Tuning a nanobody against a carboxypeptidase regulatory-like domain

The target is a carboxypeptidase regulatory-like domain-containing protein from Bacteroidota, possibly just one domain of it. The binder is a 122-residue nanobody. Every structure and binding effect described here was computed, and none was measured.

Target sequence: MTDLRSMWWLSMLLCCSWFGCSDDPPVDDDFHASEDYNRSIQVEVKHLYDMSTAADSLLTDVTILLFEDRDNFAFGGYPDAFRITDTTGKASFEFLSGSYYWIRATHPLLGELEDSVSTPANTLSFVFLTYF

Starting nanobody: EVQLQASGGGFVQPGGSLRLSCAASGATDDINFMGWFRQAPGKEREFVSAIISTVDDLHYYADSVKGRFTISRDNSKNTVYLQMNSLRAEDTATYYCAWRGDDGNPENEKYWGQGTQVTVSS

Structure prediction before any mutation:
Amino acid sequence: MTDLRSMWWLSMLLCCSWFGCSDDPPVDDDFHASEDYNRSIQVEVKHLYDMSTAADSLLTDVTILLFEDRDNFAFGGYPDAFRITDTTGKASFEFLSGSYYWIRATHPLLGELEDSVSTPANTLSFVFLTYF
Amino acid sequence: EVQLQASGGGFVQPGGSLRLSCAASGATDDINFMGWFRQAPGKEREFVSAIISTVDDLHYYADSVKGRFTISRDNSKNTVYLQMNSLRAEDTATYYCAWRGDDGNPENEKYWGQGTQVTVSS
């Protein structure tokens, strides 16, 4: 009767074949990374409303949502940061701690746009969104 | 300066319901975020639910409360409610309301109300 050793051997095999080859993703795994708030994003939103003349306008009142977590973004979770575009069609995020963001823009009439941006330390990153 | 008053907490059995409210007063001209966070003893504060308001309200829920909790606000936009149904022991916490302007950066959260205690126990 060796079922206890059998079960331990099977558990070890499952762990090794399933977990041992999977490094945990490099997480932002401590508070030191979150204290490095030297990253910025500027989002500018335009509406290209006449294709024949390339006429456009800056869009105010667009809600810009930022997500560090891909799943949170994909499943419509609560954003890590948000801003609403001002009268110049811009939203500025400062003092960000993440190195990459998924972006969802929501306009009450024109719908949603999605994008993403990498955010290197000590850098202002630009995102340009166009509604048609 | 915005002042927040959270109320409606109490003791309830598992499966029961409570309704929390948070009234904001003071300089509330640009309330674009109203929401709820909770903190159990020995744990970090966690997100529960929020409204982000533009022309239409955007409603958000933590995964642990989706389908059980409903957030709403009154027509004045100065009061937010959290209807909590099907309460579980793990919902036991101090519930805090928070207000932000159009800057939803988590490092720039501006105001927290006093908490209201919710206790779910048989």
């Amino acid at each position: 009767m060796t079922d206890l050793r059998s079960m331990w051997w099977l558990s070890m095999l499952l762990c090794c074949s399933w977990f041992g080859c999977s490094d945990d993703p490099p997480v932002d795994d401590d508070f030191h990374a979150s204290e490095d708030y030297n990253r910025s994003i500027q989002v500018e939103v335009k509406h290209l409303y006449d294709m024949s003349t390339a006429a456009d306008s800056l869009l105010t009142d667009v809600t810009i949502l930022l997500f560090e977590d891909r799943d949170n973004f994909a499943f419509g979770g609560y954003p890590d940061a948000f801003r609403i575009t001002d009268t110049t069609g811009k939203a500025s995020f400062e003092f960000l701690s993440g190195s990459y963001y998924w972006i969802r823009a929501t306009h009450p009439l024109l719908g949603e746009l999605e994008d993403s941006v990498s955010t290197p330390a000590n850098t202002l990153s630009f995102v340009f969104l166009t509604y048609f | 300066e915005v002042q927040l008053q959270a109320s409606g907490g109490g003791f309830v059995q598992p499966g029961g319901s409570l309704r929390l409210s948070c009234a904001a007063s003071g300089a509330t001209d640009d309330i674009n975020f109203m929401g709820w966070f909770r903190q159990a003893p020995g744990k970090e504060r966690e997100f529960v639910s929020a409204i982000i308001s533009t022309v239409d309200d955007l409603h958000y829920y933590a995964d642990s409360v989706k389908g059980r909790f409903t957030i709403s606000r009154d027509n004045s936009k100065n009061t937010v409610y959290l209807q909590m149904n099907s309460l579980r022991a793990e919902d036991t916490a101090t519930y805090y309301c928070a207000w932000r302007g159009d800057d939803g950066n988590p490092e720039n959260e501006k105001y927290w109300g006093q908490g209201t205690q919710v206790t779910v126990s048989s």

Numbering runs sequentially along each chain, with no antibody scheme. The target's site centers on a loop carrying Y78 and P79 and the strand from D80 to I84. Around them lie strand residues T63, L65 and T106 and loop residues Y37, F95 and P108. The nanobody approaches with its three CDR loops and some framework. Swaps always refer to the binder, and each mutant is compared with the baseline, the best design so far.

A50I/D102W is predicted to impair binding. Originally, A50 in CDR2 rests against target Y78, and D102 in CDR3 forms a salt bridge with target R83. The mutant cannot be placed reliably, so its contacts are unknown. Crowding the tyrosine or removing the charge pair could each be responsible.

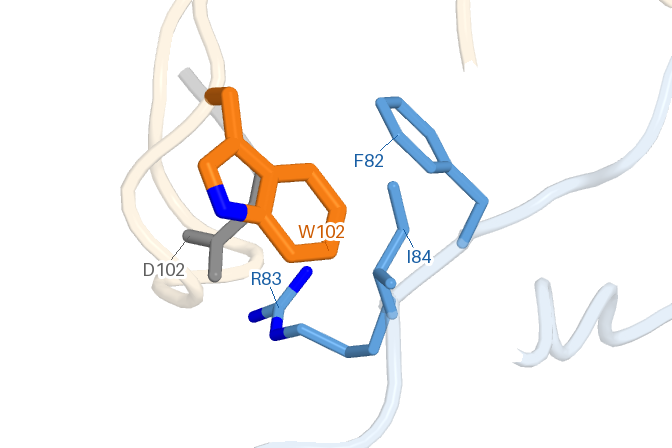
D102W beside target F82, R83 and I84, with the old side chain gray, the new one orange and target residues blue. The close-ups each come from a single predicted structure, whose polar contacts are dashed; the text counts only contacts that most of the models share.

For L58V/G104S, predicted binding is weaker. L58 in CDR2 only grazes target T63, while G104 in CDR3 makes a backbone-to-backbone hydrogen bond with target F82. No dependable pose emerges. Glycine permits backbone angles that serine disfavors, which may matter here.

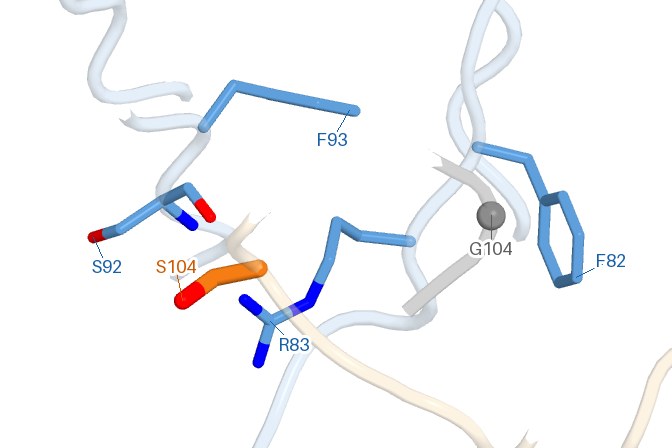
G104S, overlaid on the earlier pose, near target F82, R83, S92 and F93.

I52M/N105S is computed to be unfavorable. I52 in CDR2 lies against target Y78, P79 and F82, and N105 in CDR3 brushes target E94 and F95. Flexible methionine might fill that hydrophobic patch less snugly than branched isoleucine, but the mutant's position is too uncertain to tell.

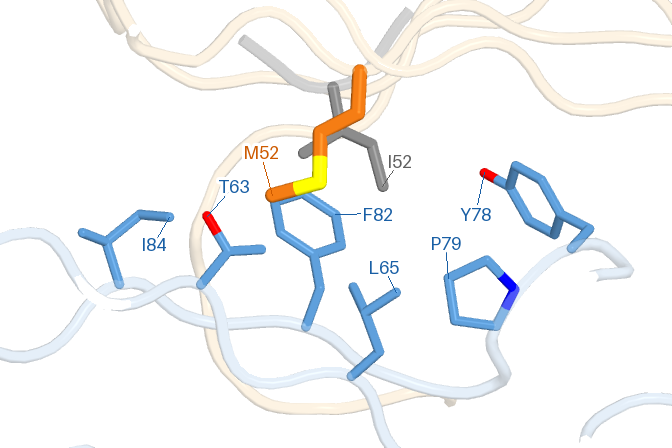
I52M among target T63, L65, Y78, P79, F82 and I84.

D102L/N105R gives a predicted loss, again without a trustworthy pose. Leucine cannot keep the salt bridge to target R83, and the new arginine adds positive charge to the same binder loop. Either could disfavor an approach to that basic residue.

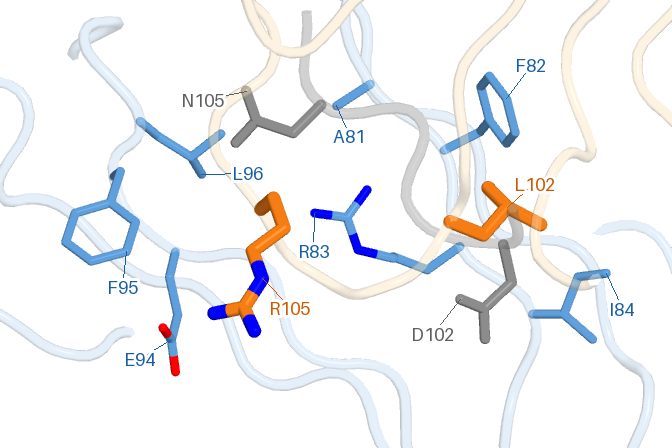
D102L/N105R with target A81 to I84 and E94 to L96.

With T54Q/G104M, the modelled interface deteriorates. T54 in CDR2 sits against target T63 and I84, and G104 lies close along the target strand. Both swaps put long side chains where small ones were, so crowding is plausible, though no settled pose shows it.

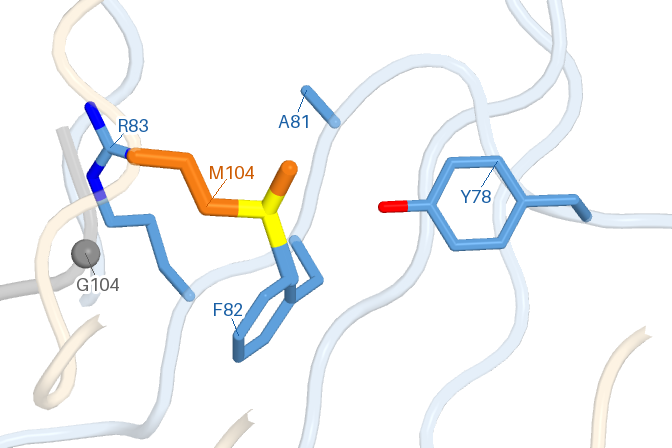
G104M near target Y78, A81, F82 and R83.

N105Y/P106L is predicted to weaken binding and leaves the docking unresolved. Binder P106 originally touches target A81, and its ring restrains CDR3. Losing that restraint, or adding a bulky tyrosine next door, may disturb the loop.

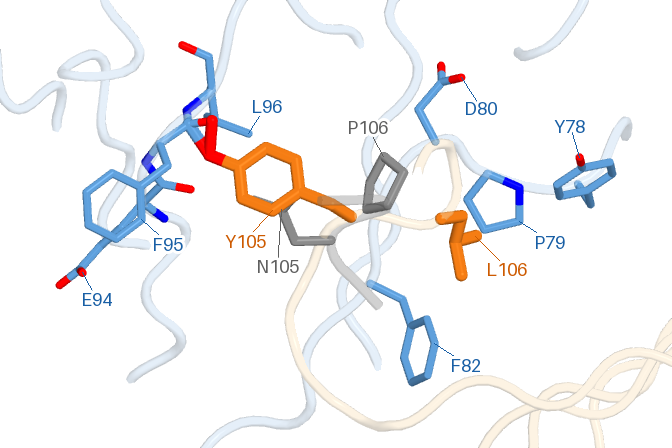
N105Y/P106L with target Y78, P79, D80, F82 and E94 to L96.

Predicted binding also falls with I52V/P106V. Valine shortens the side chain facing target Y78, P79 and F82, and replaces the proline beside target A81. Both swaps stay hydrophobic, suggesting that shape matters too, but there is no reliable pose to check.

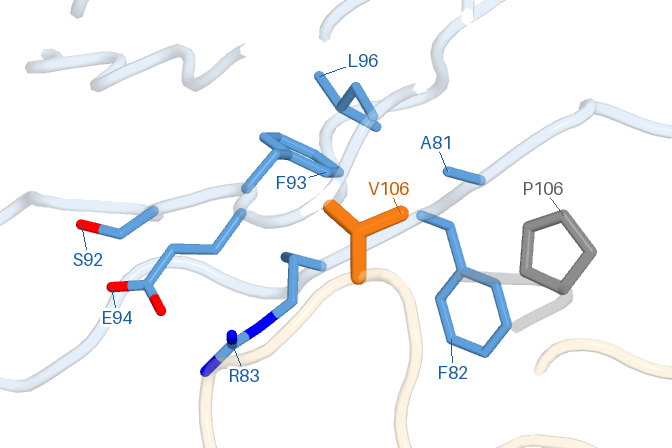
P106V, overlaid on the earlier pose, near target A81 to R83, S92 to E94 and L96.

I52S/R100M is computed to be unfavorable, with no credible placement. Small, polar serine probably leaves the patch under I52 poorly covered. R100 in CDR3 only skims target Y78 and F82, but methionine removes its side-chain hydrogen-bonding capacity. The starting design remains the baseline.

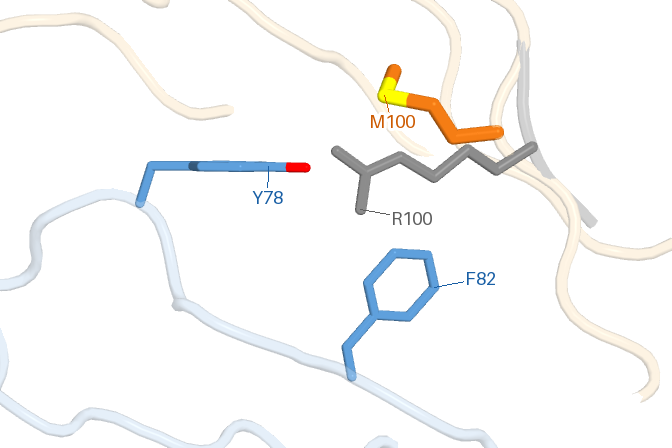
R100M, overlaid on the earlier pose, beside target Y78 and F82.

F33M/V55P is predicted to improve binding. In CDR1, M33 keeps phenylalanine's contacts with target Y78 and F82 and reaches P79, which binder I52 releases. In CDR2, P55 gives up valine's contact with target P108. Elsewhere, binder F37 meets target Y78, while binder R100 and D102 hydrogen-bond to the backbones of target D80 and I84, respectively. Methionine may adapt better to the aromatic rings, or proline may steady CDR2. Both swaps enter the baseline.

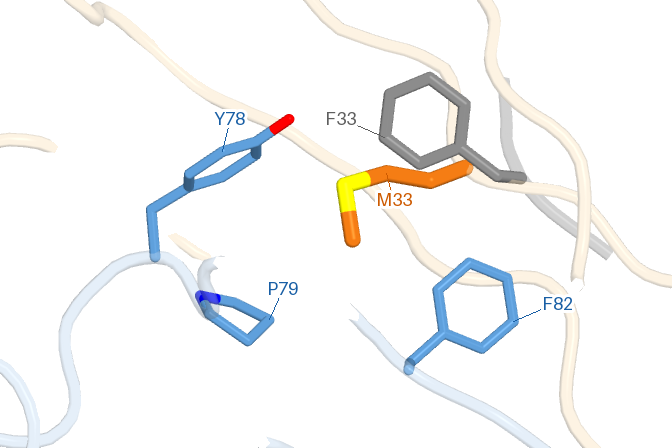
F33M against target Y78, P79 and F82.

D103R/K110Y, both in CDR3, brings a predicted gain. Position 103 remains marginal, grazing target R83 before and after. K110 scarcely reached target Y78, whereas Y110 hydrogen-bonds to it, an attractive explanation that this pair cannot isolate. Binder I52 regains target P79, although binder I31, M33 and F37 lose their packing on target F82, P79 and Y78, respectively. Both swaps are carried forward.

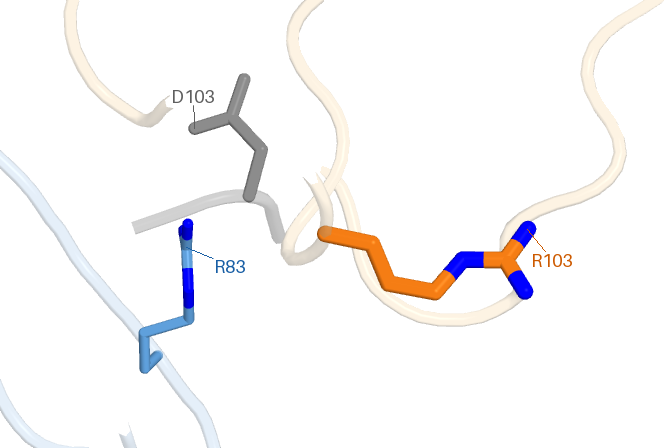
D103R beside target R83.

With G104L/E107T, the modelled interface deteriorates sharply. In the baseline, G104's backbone hydrogen-bonds to target R83, and E107 in CDR3 touches target L96 and hydrogen-bonds to target S97 and Y101. Both replacements make only glancing contact. The links from binder P106 to target A81 and binder Y110 to target Y78 also vanish, despite some new CDR2 contacts. Leucine may push CDR3 off the strand, and threonine may be too short to replace glutamate.

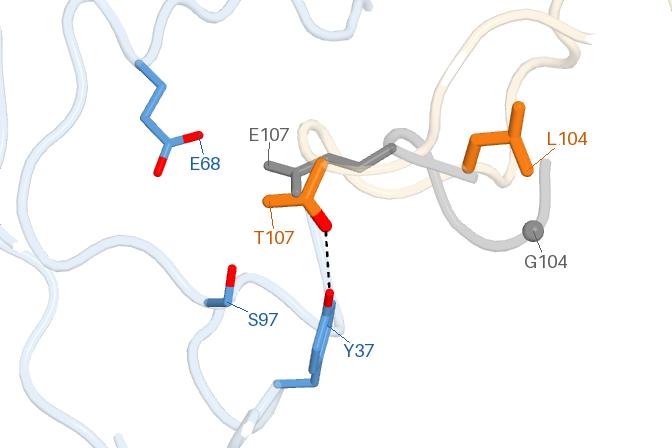
G104L/E107T, with the old binder overlaid on the new pose, shown with target Y37, E68 and S97.

I31L leaves predicted binding essentially unchanged. In CDR1, isoleucine touches target I84, and leucine extends to F82 and R83 as well. However, binder A50 and Y110 lose their contacts with target Y78, perhaps cancelling the benefit. The baseline keeps I31.

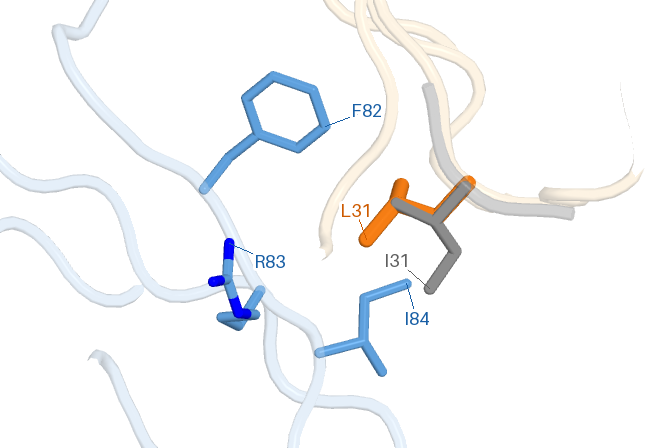
I31L, with the old binder overlaid on the new pose, near target F82, R83 and I84.

N32G causes a large predicted loss. Both residues merely brush target F82, so direct contact does not explain it. CDR3 rearranges: binder D102 loses its backbone hydrogen bond to target R83, binder P106 leaves target A81, and binder E107 loses its bond to target S97, although binder R100 gains contacts. Asparagine in CDR1 may support the neighboring loops in a way flexible glycine cannot.

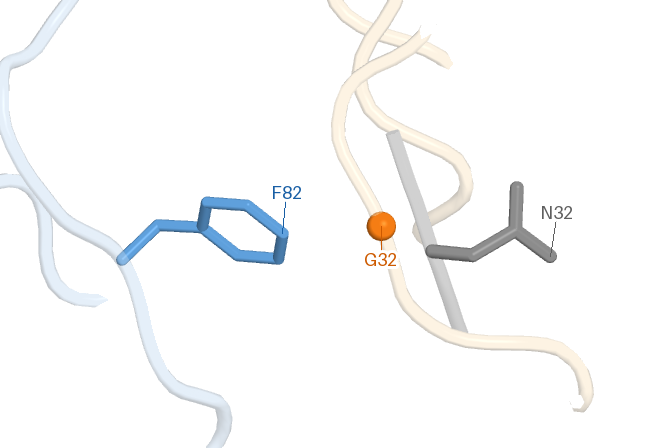
N32G beside target F82.

D56V is computed to be favorable. The CDR2 aspartate hardly reached target P108, whereas valine nestles against both target T106 and P108. Binder T54 also gains a hydrogen bond to target T63, and binder I31 recovers target F82. Valine probably suits the proline ring and threonine methyl better than a charge that prefers water. V56 joins the baseline.

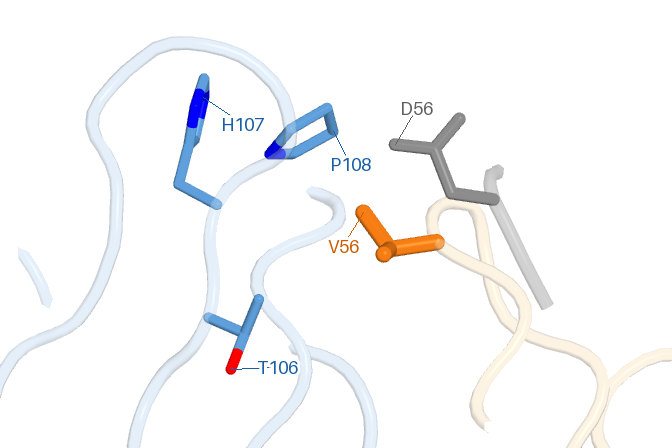
D56V with target T106, H107 and P108.

T54A/E107R makes no clear difference to predicted binding. Alanine gives up the hydrogen bond and packing with target T63. E107 only grazes target Y37 in this baseline, while R107 lies against target F95. The pose shifts, adding contacts for binder N32, I52 and P55 but costing I31 its packing and R100 its bond to target Y78. These trades seem to balance, and the baseline stands.

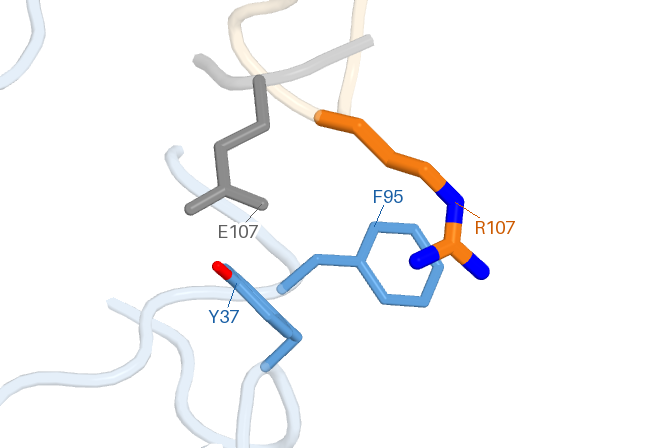
E107R, with the old binder overlaid on the new pose, near target Y37 and F95.

For N105S/E107R, predicted binding is much weaker. N105 now rests on target F95, a contact serine cannot maintain, and R107 merely grazes target Y37. Binder G104 also loses its backbone hydrogen bond to target R83. Since E107R appeared in a neutral pair, suspicion falls on N105S, though neither was tested alone.

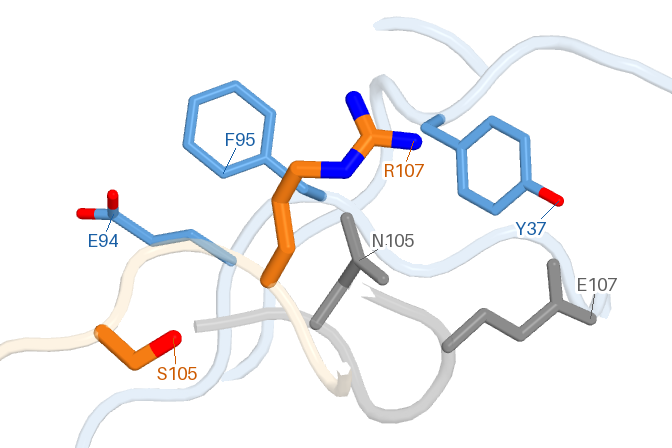
N105S/E107R, with the old binder overlaid on the new pose, near target Y37, E94 and F95.

The best design is F33M/V55P/D56V/D103R/K110Y. Its predicted binding is far stronger than the starting design's, though confidence in the modelled interface is only moderate.

Final nanobody: EVQLQASGGGFVQPGGSLRLSCAASGATDDINMMGWFRQAPGKEREFVSAIISTPVDLHYYADSVKGRFTISRDNSKNTVYLQMNSLRAEDTATYYCAWRGDRGNPENEYYWGQGTQVTVSS

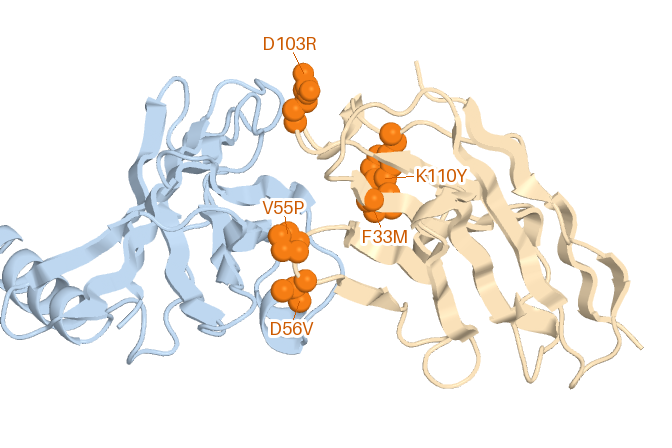
The final complex, with the target pale blue, the binder pale orange and changed side chains as orange spheres.

The predictions favor a binder that covers target Y78, P79 and F82 with well-fitting nonpolar and aromatic side chains, here M33, F47, A50, I52 and Y60. They also favor hydrogen-bonding partners for target Y78, here R100 and Y110. At the edges, binder position 31 accepts isoleucine or leucine against target I84, and binder position 56 prefers valine to aspartate against target T106 and P108, the only gain isolated to one swap.

Along the target strand, the predictions favor keeping binder D102 and G104, whose backbones bond to target R83, with binder N105 against target F95. Replacing these, I52 or P106 always accompanied a predicted loss, though only in paired swaps. Avoid bulk at binder position 104, and above all avoid glycine at 32, where a residue with little target contact appears to hold the interface together.